# Swapping residues in an antibody against an SCP2 domain-containing protein

The target was an SCP2 domain-containing protein from Chloroflexota, or possibly one domain of it. The site was mostly helical, with hydrophobic side chains alongside charged residues and short loops.

Target sequence: MPVYQSAEQFYTVMKKVFEGVAQQPEHVDAFMHSNLVVRMNVTNPDAEILLDGRQPPLEVFFGPRPGRANIEIALSADLLHALWMGIESTRQAFFDGRIQTRGNLLKAMPLIEVFLAAERIYPSIARDHGLLDQS

Starting antibody Fv: VH: QVQLVQSGAEVKKPGSSVKVSCKASGYNIDRGPINWVRQAPGQGLEWIGQIIDFFNTTNYNAKFQGRVTITVDKSTTTAYMELSSLRSEDTAVYFCAGLTFSKNKYGKEYWGQGTTVTVSS VL: DIQMTQSPSSLSASVGDRVTITCKASQDVNNYLAWYQQKPGKAPKFLIYYASKRSWGVPDRFSGSGSGTDFTLTISSLQPEDFATYFCQQQDDIQITFGQGTKLEIK

Predicted structure:
Amino acid sequence: MPVYQSAEQFYTVMKKVFEGVAQQPEHVDAFMHSNLVVRMNVTNPDAEILLDGRQPPLEVFFGPRPGRANIEIALSADLLHALWMGIESTRQAFFDGRIQTRGNLLKAMPLIEVFLAAERIYPSIARDHGLLDQS
Amino acid sequence: QVQLVQSGAEVKKPGSSVKVSCKASGYNIDRGPINWVRQAPGQGLEWIGQIIDFFNTTNYNAKFQGRVTITVDKSTTTAYMELSSLRSEDTAVYFCAGLTFSKNKYGKEYWGQGTTVTVSS
Amino acid sequence: DIQMTQSPSSLSASVGDRVTITCKASQDVNNYLAWYQQKPGKAPKFLIYYASKRSWGVPDRFSGSGSGTDFTLTISSLQPEDFATYFCQQQDDIQITFGQGTKLEIK
């Protein structure tokens, strides 16, 4: 069963996640000075998120958006959920091809702190939105 | 305090291998990249390869065509670069470098002191 | 591979001079262009990234400019410690490449 029933539900949760990430300046600061524009291409449901790291404050756009991204990342919403719940290993997901990327991965290094900041707050947000079994 | 400390100078014969270590104290080797760069006497800088352990990714300069292996030992916070089938033109100083982005230190790089490898007959 | 060509190969200048070093890439590098300073017997020092952004602790007399394939490092008023060899580097492609270097010597 998919974790997310619709792109609308996915975007609602992601907006909360990135609002919380933006309140962790020590973890987003590198990305906001990186000049990176990162597109996340999500499946199941189909969704797009654009992270704009060209200047403070952190800007995040939800839904299809034209324009060029320096890095593109593709993964399923179920995998993203599993990664941010700590159920799946990022290293393993890269190894077995469940995360696909386009662009020089050295450029993506500042994004790591953003994604780890999301991981720290995601479980409580997922619970609040009914995405977890009772624990 | 980040500090990259490399192994000592080596003298090698053609056809042998060398493995240079880079102890990256204070550097988050799980998340930060390690790059290897060399410089032959009187010459410019040449990129050898990189390891980005967080992405389980190692990239190599195609010029070295299967002669180089870059690894990380997370338990000792040490990166390694092994170059095989050595030739006299591999005589160079070999550097490791780490890149970090942290609060108030945007784009800061940390470099090892260099390891001189001499390949002579 | 993306070829990086620096100009000039060497130059002589005096303390206080404005100095300009250029770097031409064989194709668009989308501003993923860095500049390094290296003194003899030392590891390179990271100066400029993303064509124009100064790295940690780099004095503001160093500036980078340019886009696409043509990039420039400018030192606005040379200091004695600025005499070194300067390299450009591109990181747009996975195959990272350096320019051949520009040696800046005291006149």
């Amino acid at each position: 069963m998919p974790v997310y029933q619709s792109a609308e539900q996915f975007y609602t949760v992601m907006k909360k996640v990135f609002e919380g990430v933006a309140q962790q300046p020590e973890h987003v600061d590198a990305f906001m000075h990186s000049n990176l524009v990162v597109r996340m291409n999500v499946t199941n449901p189909d969704a797009e998120i654009l992270l704009d790291g060209r200047q403070p404050p952190l800007e995040v756009f939800f839904g299809p958006r034209p324009g060029r991204a320096n890095i593109e990342i593709a993964l399923s919403a179920d995998l993203l959920h599993a990664l941010w719940m700590g159920i799946e290993s990022t290293r393993q997901a890269f190894f077995d091809g469940r995360i696909q990327t386009r662009g020089n991965l050295l450029k993506a290094m500042p994004l790591i702190e953003v994604f780890l900041a999301a991981e720290r707050i995601y479980p409580s947000i997922a619970r609040d939105h009914g995405l977890l079994d009772q624990s | 305090q980040v500090q990259l400390v490399q192994s000592g100078a080596e003298v090698k014969k053609p056809g042998s291998s060398v493995k240079v270590s880079c102890k990256a104290s204070g550097y988050n080797i799980d998340r930060g990249p390690i790059n290897w760069v060399r410089q032959a006497p009187g010459q410019g800088l040449e990129w050898i390869g990189q390891i980005i352990d967080f992405f389980n990714t190692t990239n190599y300069n195609a010029k070295f065509q299967g002669r180089v292996t870059i690894t990380v030992d997370k338990s000792t916070t040490t990166a390694y670069m092994e170059l095989s089938s050595l030739r006299s033109e591999d005589t160079a100083v070999y550097f490791c470098a780490g890149l970090t982005f942290s609060k108030n230190k945007y784009g800061k790089e940390y470099w090892g002191q260099g390891t001189t490898v001499t390949v002579s007959s | 591979d993306i070829q990086m060509t620096q100009s000039p190969s060497s130059l002589s200048a005096s303390v206080g001079d404005r100095v300009t070093i250029t770097c031409k890439a064989s194709q668009d590098v989308n501003n993923y262009l860095a500049w390094y300073q290296q003194k003899p017997g030392k590891a390179p020092k990271f100066l400029i990234y993303y064509a124009s952004k100064r790295s940690w602790g780099v004095p503001d007399r160093f500036s980078g400019s340019g886009s696409g394939t043509d990039f420039t490092l400018t030192i606005s008023s040379l200091q004695p410690e600025d005499f070194a060899t300067y390299f450009c580097q591109q990181q747009d492609d996975i195959q990272i490449t350096f320019g051949q270097g520009t040696k800046l010597e005291i006149k």

All structures and binding effects here came from computation, not measurement. Numbering runs sequentially along each chain, without an antibody scheme. Antibody residues are labelled heavy or light, and the rest belong to the target. Each mutant was compared with its parent, the best design up to that point.

1. For the swap of light isoleucine 94 to leucine, predicted affinity declined. The isoleucine, in CDR-L3, had only grazed target Asn104, and the mutant could not be placed reliably. So faint a contact did not explain the loss, and the parent stayed.

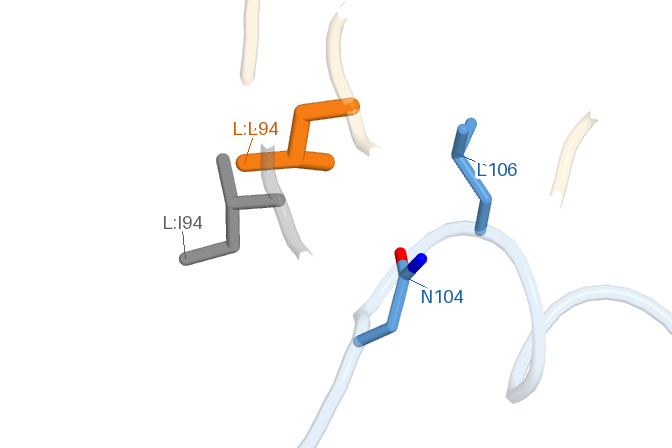
Light isoleucine 94 to leucine, with the old side chain gray, the new one orange, and target Asn104 and Leu106 blue. In every panel, a dashed line is a polar contact in that particular model; the text follows the consensus of the predictions, so the two can differ.

2. Swapping heavy glycine 32 to aspartate and heavy lysine 103 to proline was expected to improve binding. In CDR-H3, the lysine had hardly reached target Asp29, whereas proline rested against Glu26 and Glu113, perhaps by stiffening the loop. Heavy position 32, in CDR-H1, merely brushed Met109 either way. Neither swap could take sole credit, and both were carried forward.

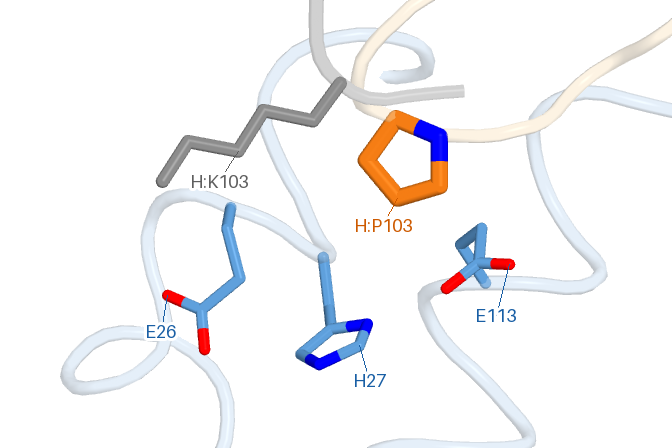
Heavy lysine 103 to proline beside target Glu26, His27 and Glu113, with the old binder laid onto the new pose.

3. With heavy aspartate 53 changed to leucine, the modelled antibody held the target about as firmly. This CDR-H2 position traded a salt bridge to target Arg91 for a glancing touch, suggesting that the charge pair added little overall. The parent was kept.

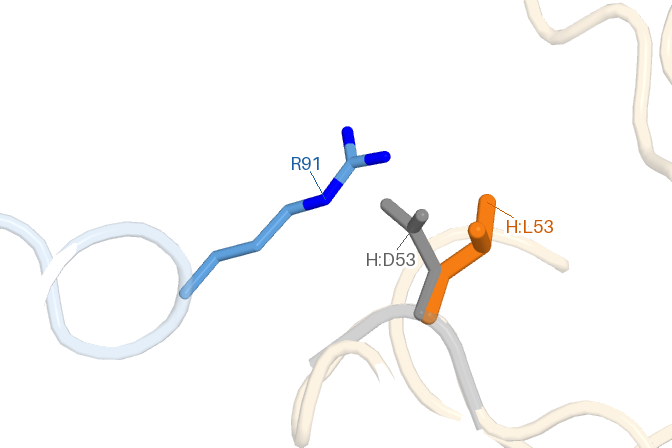
Heavy aspartate 53 to leucine beside target Arg91.

4. Introduced together, heavy proline 33 to glycine and light glutamine 91 to valine were a large predicted setback. The CDR-H1 proline had leaned on target Leu106 and Met109, while the CDR-L3 glutamine's backbone had hydrogen-bonded to Asn104. The mutant had no dependable pose and was dropped. Glycine may have loosened its loop and removed hydrophobic contact, but the effects could not be separated.

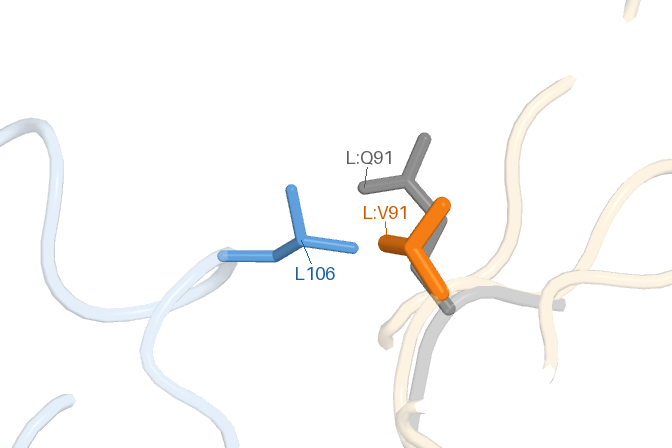
Light glutamine 91 to valine beside target Leu106.

5. As I read the prediction, heavy phenylalanine 55 to leucine plus heavy phenylalanine 101 to tyrosine was a large loss. Heavy Phe55, in CDR-H2, had nestled among target Phe94, Leu105, Met109 and Ile112, while heavy Phe101, in CDR-H3, had met Met109 and Pro110. A smaller side chain or an added hydroxyl might suit these greasy surfaces poorly, though no trustworthy pose emerged to show it. Both phenylalanines stayed.

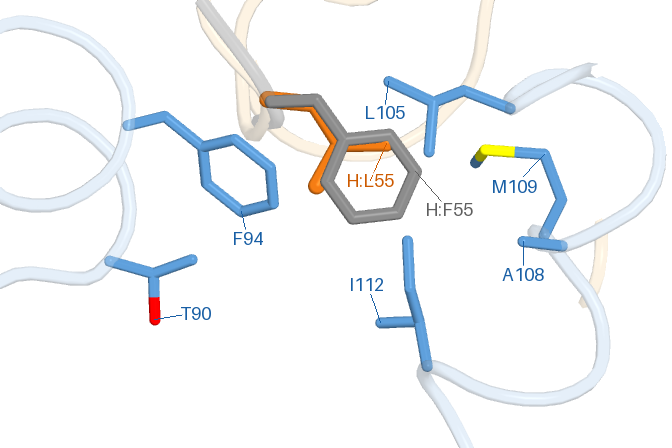
Heavy phenylalanine 55 to leucine among target Thr90, Phe94, Leu105, Ala108, Met109 and Ile112.

6. For heavy aspartate 32 to alanine, computed affinity fell. Both residues only skimmed target Met109, so the cause may have been indirect. Neighbouring heavy Arg31 lost its salt bridge to Glu113 and its contact with Ile112, and light Asp93 lost a backbone hydrogen bond to Asn104. The swap was not kept.

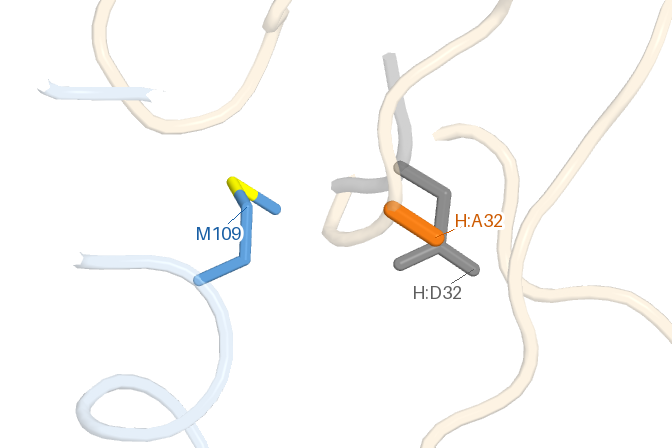
Heavy aspartate 32 to alanine beside target Met109.

7. Heavy proline 33 to alanine with light glutamine 91 to leucine was expected to strengthen binding. The leucine preserved the backbone hydrogen bond to target Asn104 and added hydrophobic contact with Leu106, while the alanine sat more loosely against Leu106 and Met109 than proline had. The light chain plausibly made up for that looser fit, although neither swap was tested alone. This pair entered the parent.

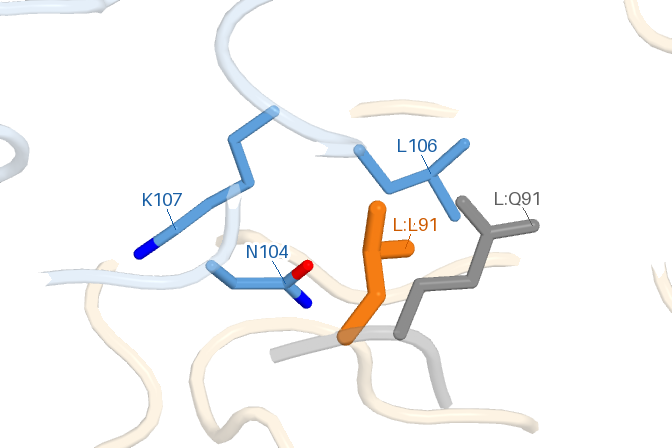
Light glutamine 91 to leucine beside target Asn104, Leu106 and Lys107.

8. With heavy proline 103 changed to arginine and light tyrosine 32 to glutamate, the antibody was predicted to grip less firmly. The arginine gave up proline's contact with target Glu113 and scarcely reached Ala30. The CDR-L1 tyrosine had hydrogen-bonded to the Ser34 backbone and lain against Lys107, but glutamate found no lasting partner. Neither new charge formed a salt bridge with the target, and the parent stood.

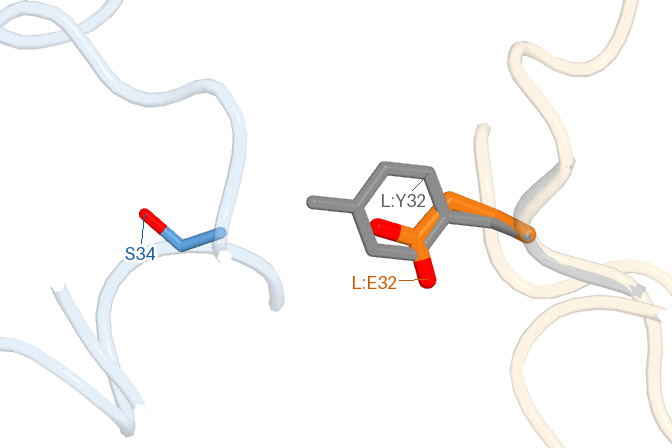
Light tyrosine 32 to glutamate near target Ser34, with the old binder laid onto the new pose.

9. Introduced alone, heavy phenylalanine 55 to tryptophan was a setback for modelled binding. The larger ring retained contact with target Phe94, Leu105, Ala108 and Ile112 and also reached Thr90, but heavy Pro103 came away from Glu113. The extra bulk may have shifted how the antibody sat, and phenylalanine remained.

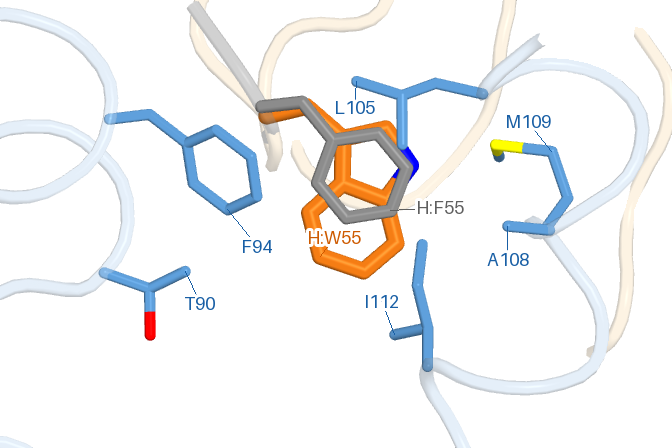
Heavy phenylalanine 55 to tryptophan among target Thr90, Phe94, Leu105, Ala108, Met109 and Ile112.

10. To my eye, light tyrosine 50 to glycine with light leucine 91 to valine was a loss for predicted binding. Valine maintained leucine's contacts with target Asn104 and Leu106, whereas glycine gave up the CDR-L2 tyrosine's hydrogen bond and packing with Asn35. That pointed to the missing tyrosine without proving it responsible. Both swaps were discarded.

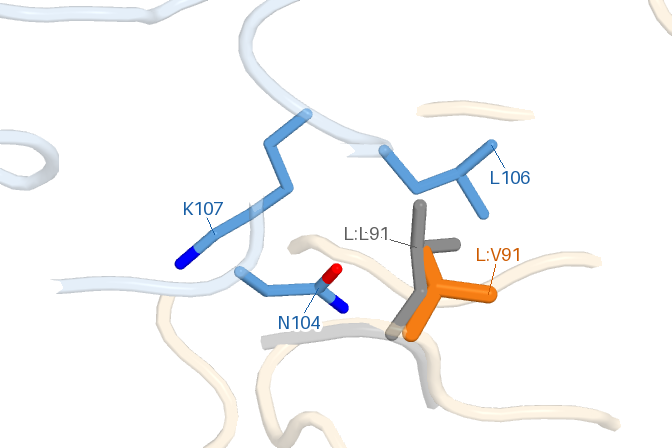
Light leucine 91 to valine beside target Asn104, Leu106 and Lys107.

11. For heavy aspartate 53 to tyrosine, predicted affinity improved. In place of the salt bridge, the tyrosine lay against target Arg91 and hydrogen-bonded to it through its own backbone. Aromatic rings often pair well with arginine's flat, charged end, which may have helped here. Heavy Phe54 also reached Phe115, and heavy Asn56 bonded to the Arg91 backbone. This mutant became the parent.

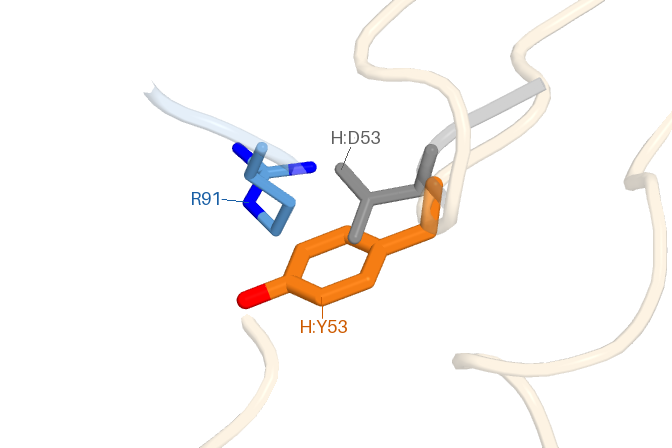
Heavy aspartate 53 to tyrosine beside target Arg91.

12. Heavy tyrosine 53 to leucine was expected to weaken binding. Leucine again made only slight contact with target Arg91, and heavy Phe54 lost Phe115. Since leucine had earlier roughly matched aspartate, tyrosine's advantage probably involved its ring rather than just the removal of a charge. Tyrosine was retained.

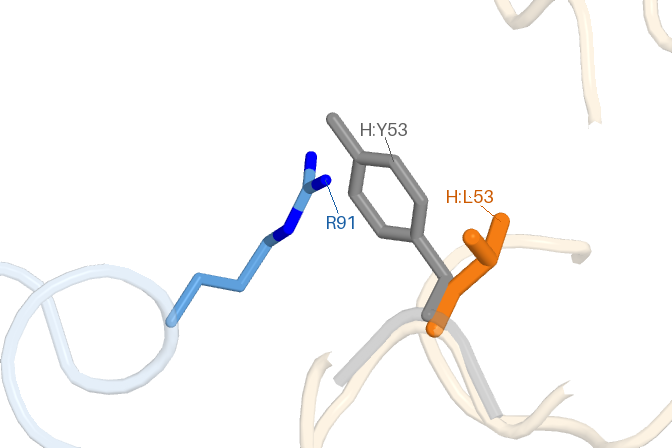
Heavy tyrosine 53 to leucine beside target Arg91.

13. With heavy aspartate 32 changed to alanine in the current parent, the modelled antibody held on more firmly. The position still only brushed target Met109, but heavy Tyr106 gained packing and a hydrogen bond with Asp29, and light Lys53 bonded to the His33 backbone. The same swap had hurt in mutant 6, so the intervening changes apparently altered its effect. This time it was kept.

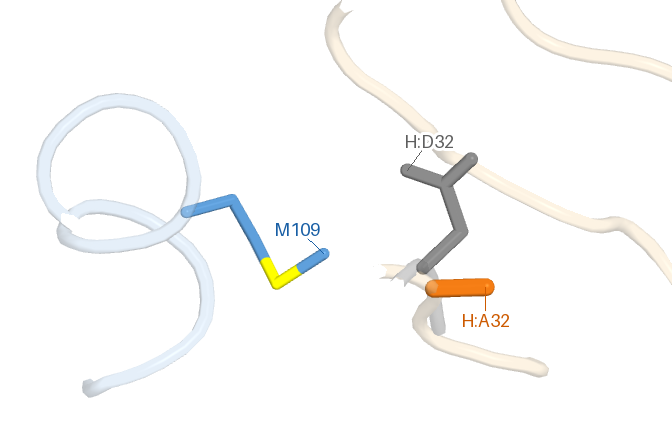
Heavy aspartate 32 to alanine near target Met109.

14. Introduced as a pair, heavy phenylalanine 55 to asparagine and light lysine 53 to histidine were a severe predicted setback. The phenylalanine had sat among target Phe94, Leu105, Ala108 and Ile112, and the CDR-L2 lysine had bonded to the His33 backbone. A small polar residue likely suited that hydrophobic patch poorly, but with paired swaps and no reliable pose, the cause remained uncertain. The parent stayed.

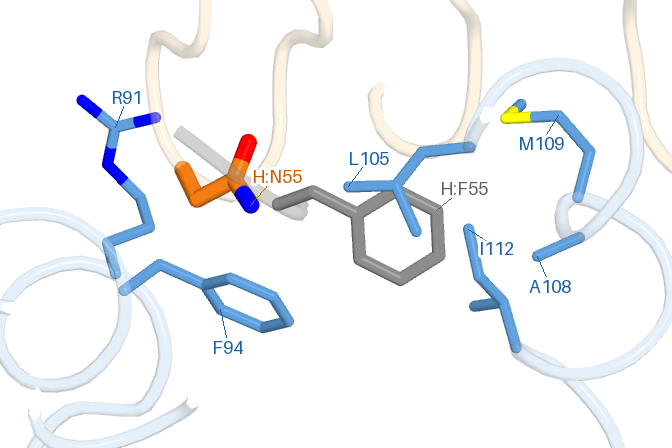
Heavy phenylalanine 55 to asparagine among target Arg91, Phe94, Leu105, Ala108, Met109 and Ile112, with the mutant laid onto the parent's pose.

15. The way I saw it, heavy asparagine 104 to glycine plus light asparagine 30 to serine was a gain for computed binding. Neither asparagine had engaged the target steadily. The CDR-H3 glycine formed a backbone-to-backbone hydrogen bond with Glu26, perhaps helped by its flexibility, and the CDR-L1 serine hydrogen-bonded to Asn35. Light Asn31 and light Tyr32 also engaged Asn35, while light Tyr50 shifted to His33 and the hydrogen bonds gained in mutant 13 disappeared. Both swaps were kept, with their separate contributions unknown.

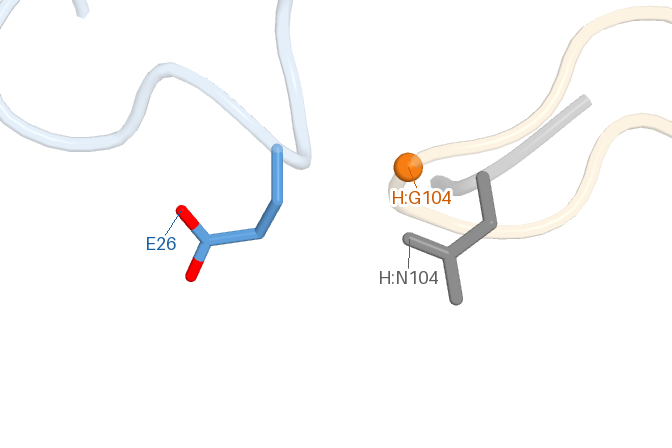
Heavy asparagine 104 to glycine beside target Glu26.

Mutant 15 was the best design overall, with a confidently modelled interface and far better predicted binding than the start. It carried heavy Ala32, Ala33, Tyr53, Pro103 and Gly104, along with light Ser30 and Leu91.

Final sequence: VH: QVQLVQSGAEVKKPGSSVKVSCKASGYNIDRAAINWVRQAPGQGLEWIGQIIYFFNTTNYNAKFQGRVTITVDKSTTTAYMELSSLRSEDTAVYFCAGLTFSPGKYGKEYWGQGTTVTVSS VL: DIQMTQSPSSLSASVGDRVTITCKASQDVSNYLAWYQQKPGKAPKFLIYYASKRSWGVPDRFSGSGSGTDFTLTISSLQPEDFATYFCQQLDDIQITFGQGTKLEIK

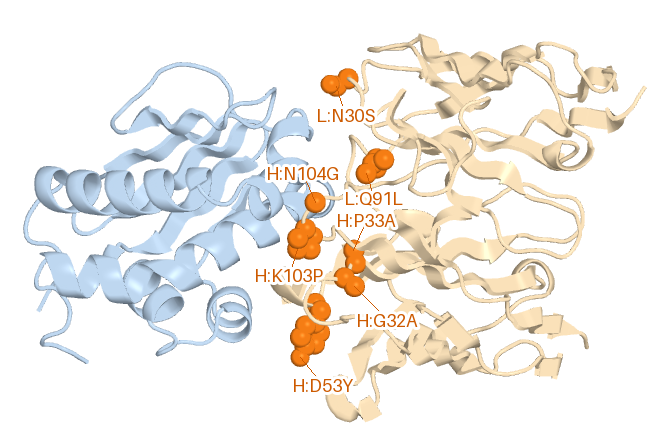
The whole final complex, with the target pale blue, the antibody pale orange, and side chains that differ from the start as orange spheres.

The predictions favored hydrophobic side chains against the target's greasy surface. Heavy Phe55 met Phe94, Leu105, Ala108 and Ile112, heavy Phe54 reached Ile112 and Phe115, heavy Phe101 covered Met109 and Pro110, and light Leu91 met Leu106. Against Arg91, heavy Tyr53 did better than either aspartate or leucine.

Around that core, the favored design had heavy Pro103 and Gly104 near Glu26, and the hydroxyl-bearing light Ser30, Tyr32 and Tyr50 along target His33 to Asn35. Salt bridges joined heavy Arg31 to Glu113 and light Asp92 to Lys107, though neither was tested directly.

The predictions argued against replacing heavy Phe55 or putting leucine at light position 94. Paired swaps also cautioned against removing the contacting light tyrosines or placing glycine at heavy position 33. Marginal positions such as heavy 32 were worth retesting, since a swap's predicted effect could reverse as the parent changed.